Nanobody swaps against a Xanthomonas lytic transglycosylase domain-containing protein

The target is a lytic transglycosylase domain-containing protein from Xanthomonas.

Target sequence, possibly one domain of the protein: MLLEFMDLAQQCAPTVAPQTMAALVQVESGFNPYAVGVVDGRLARQPVNLEEAVATAQQLEAGGWNFSLGIAQVNRHNLPKYKLTYAQAFDACANLRVGRD

Starting nanobody, numbered sequentially along the chain: QVQLQESGGGLVQAGGSLRLSCTASGRTSGIDVVGWFRQAPGKDREFVAAIQWGGGRTDNAGSVKGRFTISRDNAKNTVYLQMNSLKPEDTAVYYCAALAPPEPGSRVFKLYWGQGTQVTVSS

Backbone model:
Amino acid sequence: MLLEFMDLAQQCAPTVAPQTMAALVQVESGFNPYAVGVVDGRLARQPVNLEEAVATAQQLEAGGWNFSLGIAQVNRHNLPKYKLTYAQAFDACANLRVGRD
Amino acid sequence: QVQLQESGGGLVQAGGSLRLSCTASGRTSGIDVVGWFRQAPGKDREFVAAIQWGGGRTDNAGSVKGRFTISRDNAKNTVYLQMNSLKPEDTAVYYCAALAPPEPGSRVFKLYWGQGTQVTVSS
């Protein structure tokens, strides 16, 4: 887990030291690439796969909620700037790249 | 706490129309959003449309734009998906889902699912 994460962080967000990225990701999601954090709320259970995560994000958007997605908890309002779909935002590499910014 | 029952699925010819219903029971006053998803054989479940329970806002997936309309009947605790100009690629099991708190007034959300209804579009 941690060694594999260090390699991913180096590839996907090379401008940040992998140890710094690991500390951030631990705090943000506990290394859960499917994590969804609701602003002023929470989920009863976090998604455990991509299908569930995307369905949850779609329903939260339809309800007008603000939320953050993925391993680095990228806010949903940043996704259009990087032209990411919800499914792509849960990809750990894409999430780390955007979360670095 | 929220139960969802889909109905209205069946076999229809391409170009035809079908209306799906999703009836909610239990603690329906807390429902925030109801949506429709579909799953074709060998594919992941995908978003189709959603409507705020209180009315107003609707969202549709691009793949069904202009063909499907989501609506709600206030008196019946029911959400409809009107499907027009049906195509064979619309063949799937259609699921309704509700975003709601397990406890009334809570800001803890859970996604509830129905059992699904089969839609088959023949060419």
């Amino acid at each position: 887990m941690l060694l594999e994460f260090m390699d991913l962080a180096q590839q996907c967000a090379p401008t940040v030291a992998p140890q710094t990225m690991a500390a951030l990701v631990q705090v943000e999601s506990g290394f859960n690439p499917y994590a969804v954090g609701v602003v002023d709320g929470r989920l009863a259970r976090q998604p455990v796969n991509l299908e569930e995560a995307v369905a949850t994000a779609q329903q939260l958007e339809a309800g007008g909620w603000n939320f953050s997605l993925g391993i680095a908890q990228v806010n949903r309002h940043n996704l259009p700037k990087y032209k990411l779909t919800y499914a792509q935002a849960f990809d750990a590499c894409a999430n780390l790249r955007v979360g670095r910014d | 706490q929220v139960q969802l029952q889909e109905s209205g699925g069946g076999l229809v010819q391409a170009g035809g129309s079908l209306r799906l219903s999703c009836t909610a029971s239990g603690r329906t006053s807390g429902i925030d959003v109801v949506g429709w998803f579909r799953q074709a054989p060998g594919k992941d479940r995908e978003f189709v449309a959603a409507i705020q329970w209180g009315g107003g806002r609707t969202d549709n997936a691009g793949s069904v734009k202009g063909r499907f309309t989501i609506s709600r009947d206030n008196a019946k605790n029911t959400v409809y998906l009107q499907m027009n100009s049906l195509k064979p690629e619309d063949t799937a099991v259609y699921y309704c889902a509700a975003l709601a708190p397990p406890e009334p007034g809570s800001r803890v959300f859970k996604l509830y699912w129905g059992q699904g209804t089969q839609v088959t579009v023949s060419s």

Every structure and every effect on binding described here is a computer prediction, not a measurement.

Q: The first candidate carries V108T in the nanobody's CDR3. What happens?

A: Predicted binding is essentially unchanged, so the starting design remains the current lead. Threonine rests against target R42 and A44 just as valine does, suggesting that this spot accepts a hydroxyl on a similarly shaped side chain.

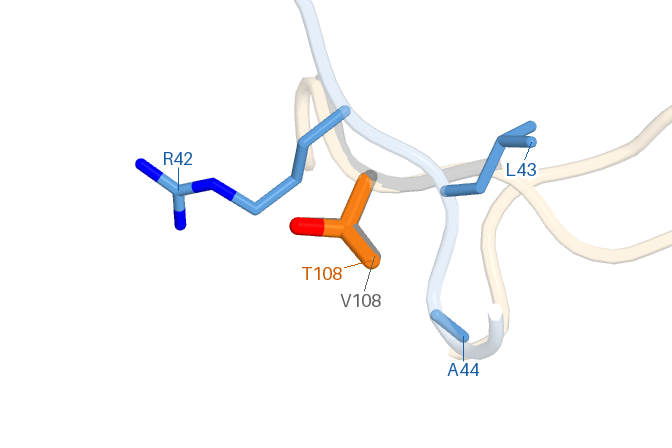
V108T beside target R42, L43 and A44, with the old side chain gray, the new one orange and the target's residues blue. The close-ups each come from a single predicted structure, whose polar contacts are dashed; the text counts only contacts that most of the models share.

Q: What does A98T, also in CDR3, do?

A: It is predicted to impair binding and is dropped. Either residue only grazes target Q59, but elsewhere binder D32 loses its hydrogen bond to target W65, and binder F37 and L111 stop packing against Q59. The bulkier threonine may unsettle the surrounding interface.

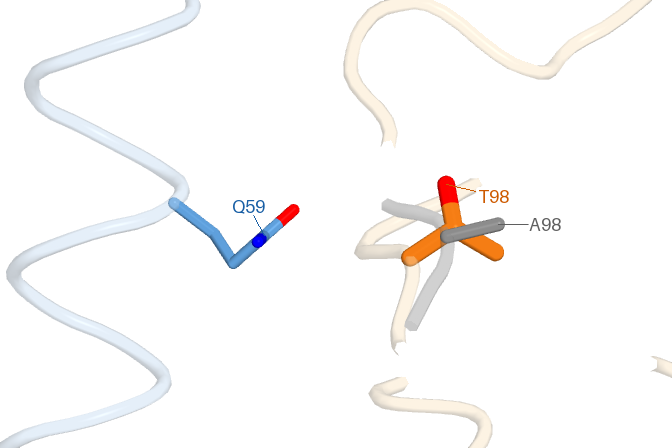
A98T near target Q59.

Q: How does a candidate combining D32Y and G35F in CDR1 with R107K in CDR3 fare?

A: The trio is predicted to diminish binding sharply, and no reliable complex emerges. In the current lead, binder D32 hydrogen-bonds to target W65, G35 skims target Q59, and R107 packs against target D40 and hydrogen-bonds to its backbone. Any of the three swaps could be responsible.

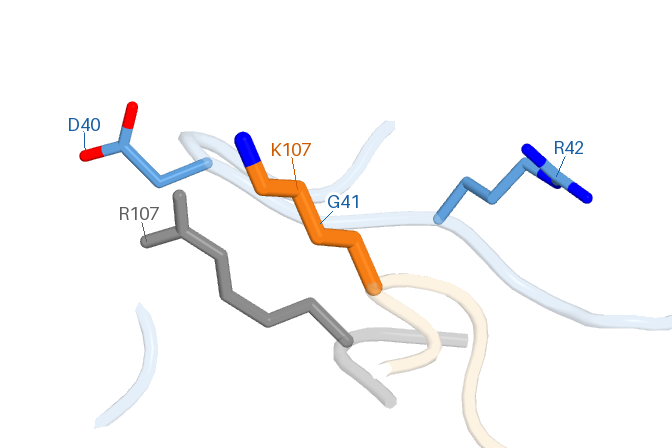
R107K near target D40, G41 and R42, with the candidate laid onto the earlier design's pose.

Q: What about V108D, K110V and L111H together in CDR3?

A: They are predicted to impair binding severely, leaving the nanobody's placement uncertain. Binder V108 normally lies against target R42 and A44, K110 brushes A44, and L111 packs against target A55 and Q59. Making two hydrophobic contacts polar may be costly, though the swaps cannot be judged separately.

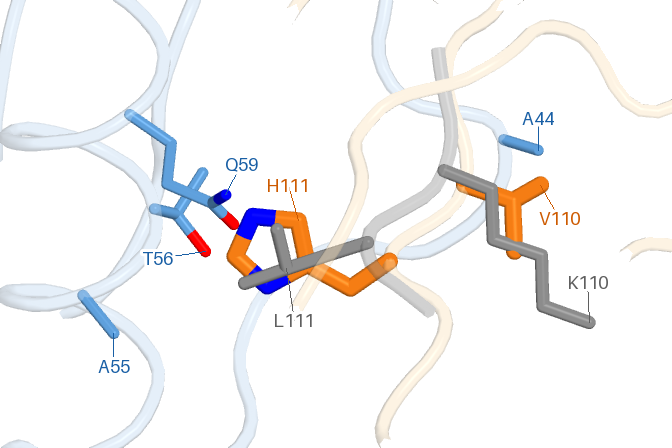
L111H and K110V with target A44, A55, T56 and Q59.

Q: What follows from R57N in CDR2?

A: Predicted binding hardly moves, and the current lead stays. The arginine hydrogen-bonds to the backbone of target E61, whereas the shorter asparagine makes no lasting contact. That bond appears to contribute little.

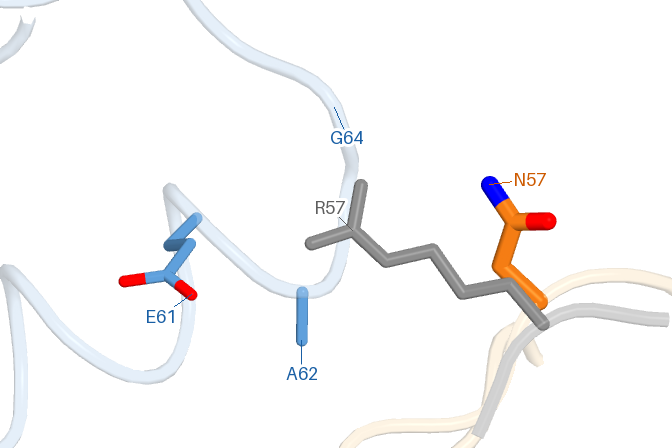
R57N near target E61, A62 and G64.

Q: The next candidate has G35D in CDR1, D59S in CDR2 and F109Y in CDR3. What is the result?

A: It is predicted to diminish binding greatly, with no dependable binding arrangement. In the current lead, binder G35 and D59 only graze target Q59 and A62, respectively. Binder F109 packs against target W65 and forms backbone hydrogen bonds with target R42 and A44. A charge at 35 or a hydroxyl at 109 might fit poorly, but no swap is isolated.

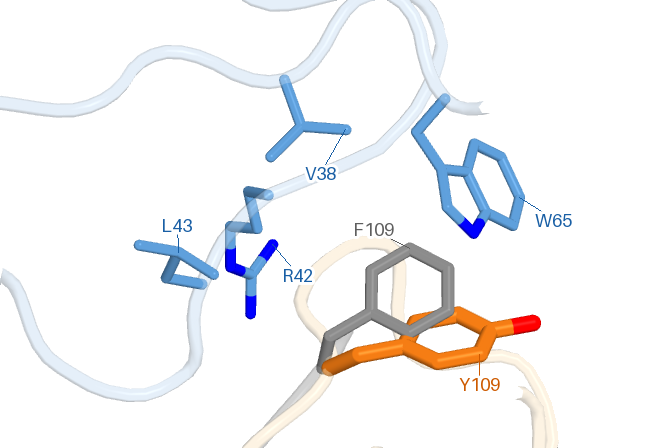
F109Y among target V38, R42, L43 and W65, with the candidate laid onto the earlier design's pose.

Q: And R57L?

A: Binding is predicted to stay about level, so the arginine is retained. Leucine gives up the hydrogen bond to the backbone of target E61 and finds no stable replacement. With polar and hydrophobic substitutes both tolerated, this position looks peripheral.

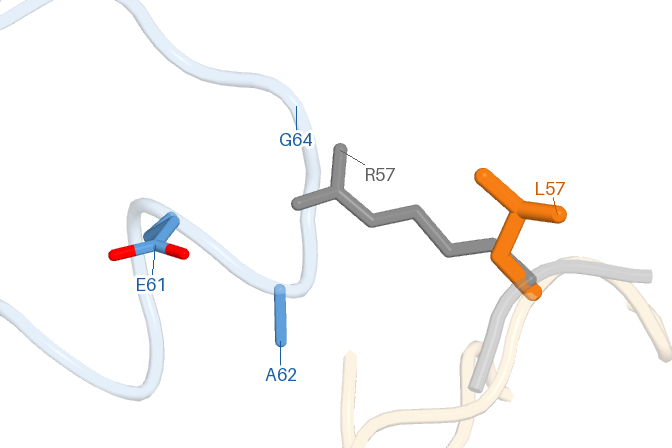
R57L near target E61, A62 and G64.

Q: What does G35I do by itself?

A: This swap is predicted to impair binding heavily, and the complex can no longer be modelled with confidence. Binder G35 has only a faint contact with target Q59, but there may be no room for a side chain here. That would also fit the earlier combinations containing phenylalanine or aspartate at 35.

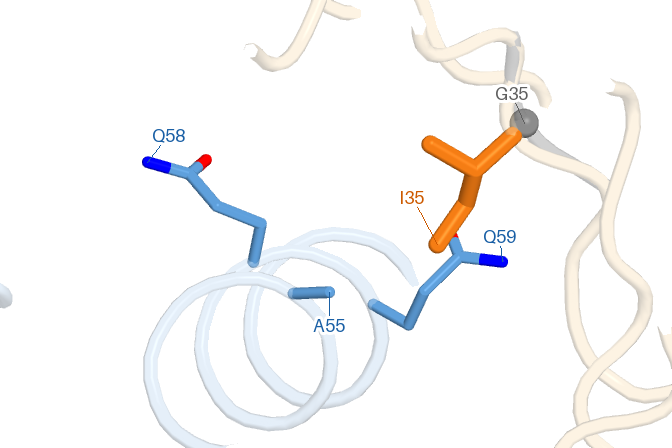
G35I facing target A55, Q58 and Q59, with the candidate laid onto the earlier design's pose.

Q: How do D32Y, Q52N in CDR2 and F109L perform together?

A: The set is predicted to diminish binding steeply and yields no trustworthy complex. Binder D32 and F109 both contact target W65 in the current lead, while Q52 lightly touches target A62, G63 and G64. Two of the swaps thus alter the surroundings of one tryptophan, but their individual effects are unknown.

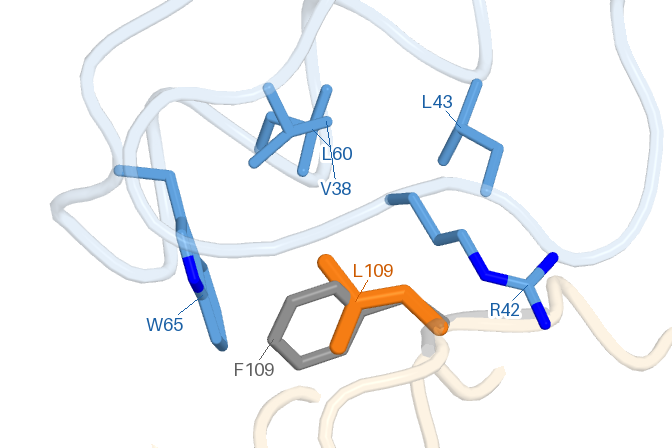
F109L with target V38, R42, L43, L60 and W65.

Q: What comes of P102L in CDR3?

A: It is predicted to improve binding, and this candidate becomes the current lead. Proline only brushes target A44, while leucine packs against it. The longer hydrophobic side chain probably covers the alanine better, although removing proline may also let the loop adjust.

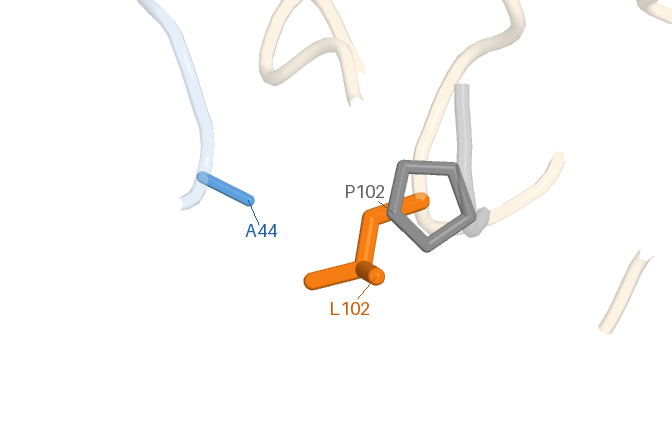
P102L beside target A44.

Q: With L102 in place, what is the effect of F109W?

A: It is predicted to impair binding and is not kept. Tryptophan preserves the backbone hydrogen bonds with target R42 and A44 and the packing against target W65. The contacts therefore do not explain the loss, though the larger ring may be a tight fit.

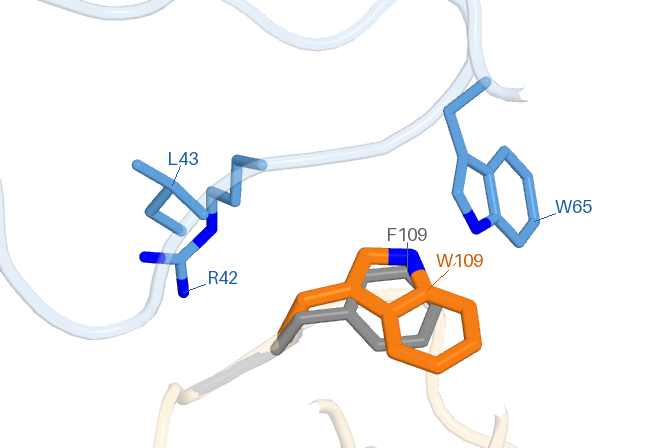
F109W with target R42, L43 and W65.

Q: How does A98S turn out?

A: Serine is predicted to diminish binding, so alanine stays. The glancing contact with target Q59 persists, but binder R45 loses a backbone hydrogen bond with target E51. Serine and threonine both cost contacts elsewhere, hinting that a small nonpolar residue here helps seat the nanobody.

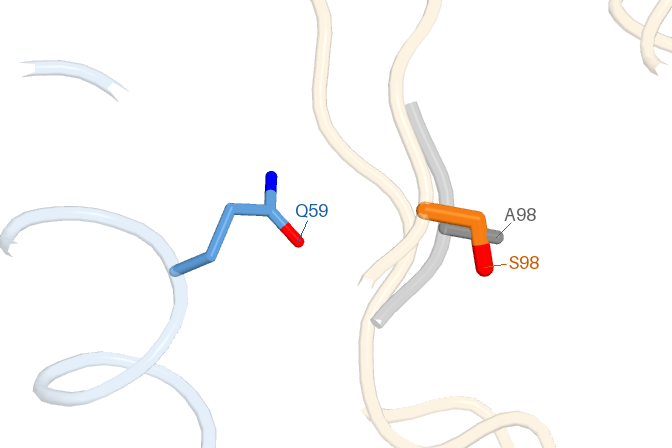
A98S near target Q59.

Q: What happens with D32A?

A: It is predicted to impair binding drastically and is discarded. Alanine packs against target W65 but cannot make the aspartate's hydrogen bond to it. Binder Q52 gains a hydrogen bond to the backbone of target A62, and binder L99 gains packing against W65, yet these do not compensate. A hydrogen-bond acceptor at 32 seems important.

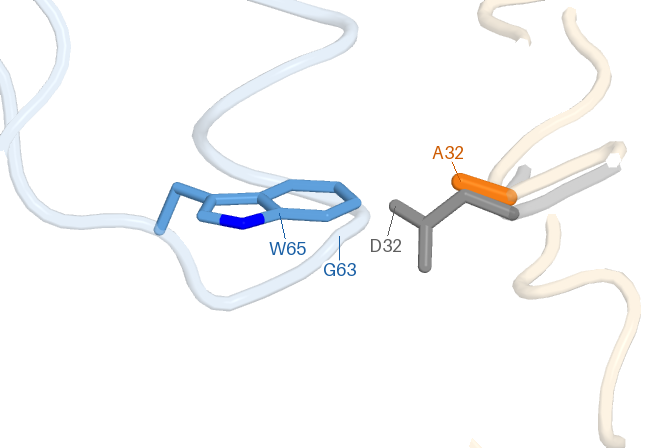
D32A near target G63 and W65.

Q: What does F109L do as a single swap?

A: It is predicted to boost binding and joins L102 in the current lead. Leucine keeps the backbone hydrogen bonds with target R42 and A44 and still packs against target W65, while binder Q52 gains a hydrogen bond to the backbone of target A62. Leucine outperforms phenylalanine, which outperforms tryptophan, so a smaller hydrophobic group may let the surfaces settle together. The earlier loss with F109L probably came from its companion swaps, though that candidate also lacked L102.

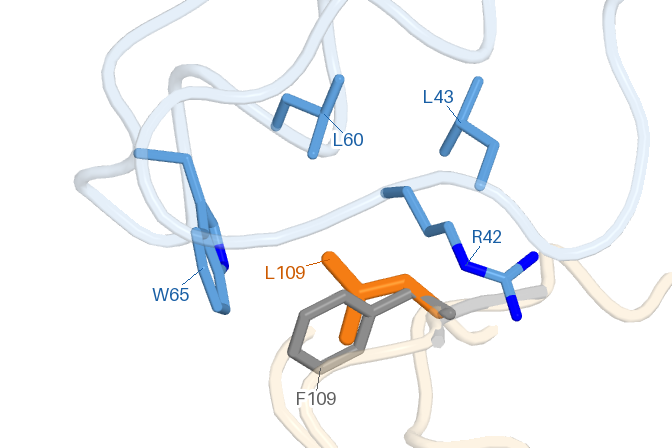
F109L with target R42, L43, L60 and W65.

Q: Now a candidate combines V33A in CDR1 with R107S and L109F. How does it compare?

A: It is predicted to diminish binding greatly and is set aside. Binder A33 keeps the packing against target A62 and adds a backbone hydrogen bond with target Q59. S107 retains the backbone pairing with target R42, but loses arginine's hydrogen bond to target D40 and its packing against D40 and W65. F109 makes the same contacts as leucine, while binder Q52 loses its bond to A62. Both the shortened 107 and the reversal at 109 plausibly contribute.

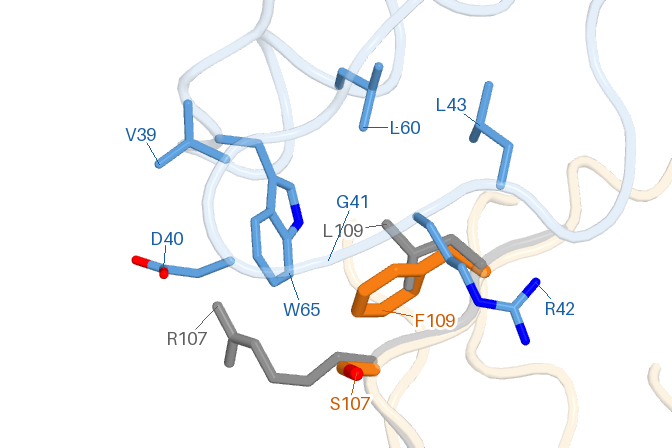
L109F and R107S with target V39, D40, G41, R42, L43, L60 and W65.

Q: What about R107T alone?

A: Threonine is predicted to impair binding severely, with no convincing placement on the target, so arginine stays. Its long side chain lies against target D40 and W65 and hydrogen-bonds to the D40 backbone. A short, branched residue probably cannot cover that ground, and it also lacks the positive charge that may suit the nearby aspartate.

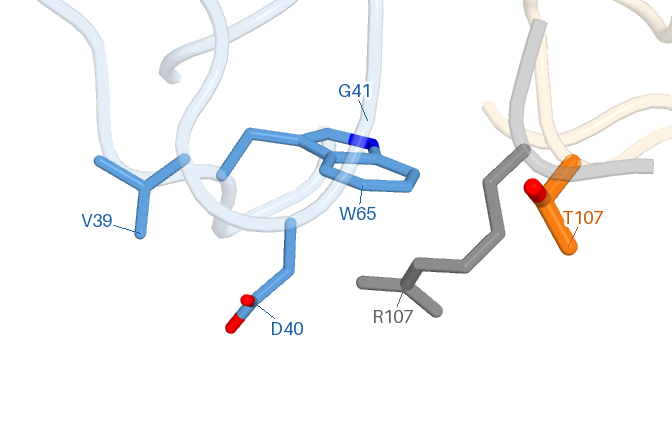
R107T near target V39, D40, G41 and W65, with the candidate laid onto the earlier design's pose.

Q: What is the outcome of D32E together with P101S and V108T in CDR3?

A: The combination is predicted to improve binding, and all three swaps enter the current lead. Binder E32 keeps the hydrogen bond to target W65 and now packs against it too. Neither proline nor serine at 101 has a lasting target contact, T108 packs against target R42 and A44 as valine does, and binder K110 gains packing against A44. Glutamate's extra reach is a plausible explanation, since V108T alone was neutral earlier, but the credit cannot be assigned.

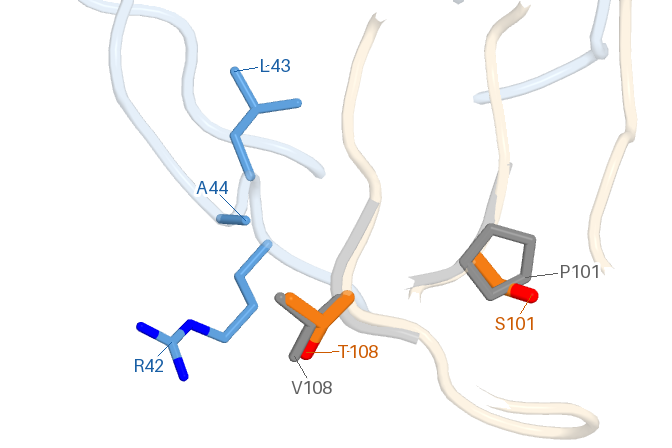
V108T and P101S with target R42, L43 and A44.

Q: How does D59E in the nanobody's CDR2 fare?

A: Predicted binding is about the same, and the swap is not adopted. Glutamate packs against target A62, which aspartate only grazes, but it also brings its negative charge close to target E61. The two effects may cancel.

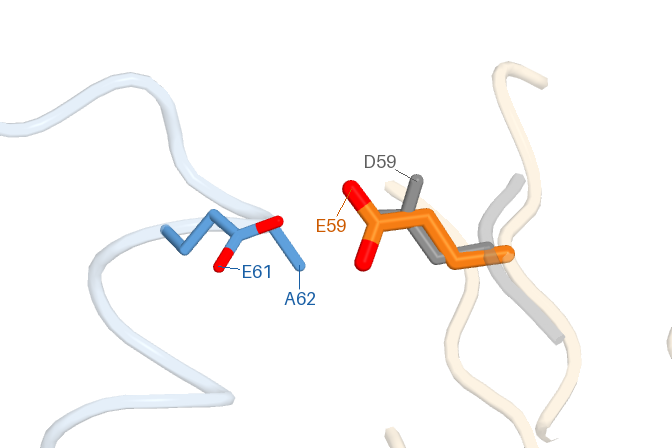
Binder D59E near target E61 and A62.

The best design carries D32E, P101S, P102L, V108T and F109L. It has a confidently modelled interface and is predicted to bind far better than the starting nanobody.

Final sequence: QVQLQESGGGLVQAGGSLRLSCTASGRTSGIEVVGWFRQAPGKDREFVAAIQWGGGRTDNAGSVKGRFTISRDNAKNTVYLQMNSLKPEDTAVYYCAALASLEPGSRTLKLYWGQGTQVTVSS

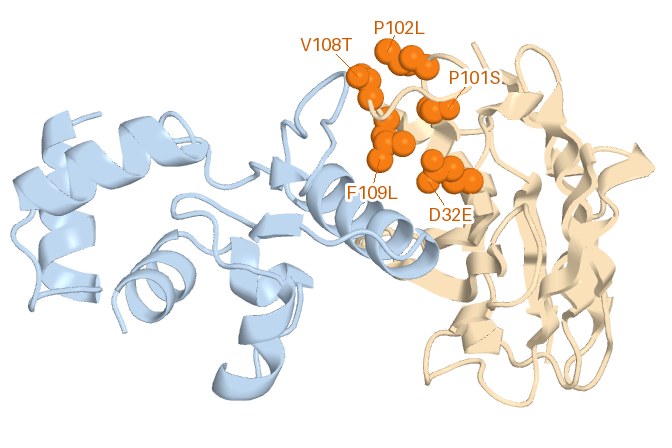
The whole final complex, with the target pale blue, the binder pale orange and the side chains that differ from the start as orange spheres.

On the target's D40 to A44 loop and nearby W65, the predictions favor backbone pairing through binder 107 and 109, supported by well-sized side chains. That means arginine at 107, leucine rather than an aromatic ring at 109, valine or threonine at 108, and leucine at 102 against target A44. At binder 32 they favor an acidic residue that hydrogen-bonds to W65, with glutamate adding packing.

Along the target helix from E51 to A62, the best model keeps largely hydrophobic packing from binder V33, F37, F47, L99, L111 and W113, though none was swapped alone. Binder 57 looks tolerant, even though its arginine forms a salt bridge with target E61 in the final model, and glutamate at binder 59 brings no net gain. The predictions favor keeping the nanobody's G35 and A98, and avoiding bulk at 35, a hydroxyl at 98, alanine at 32, a short side chain at 107 and tryptophan at 109.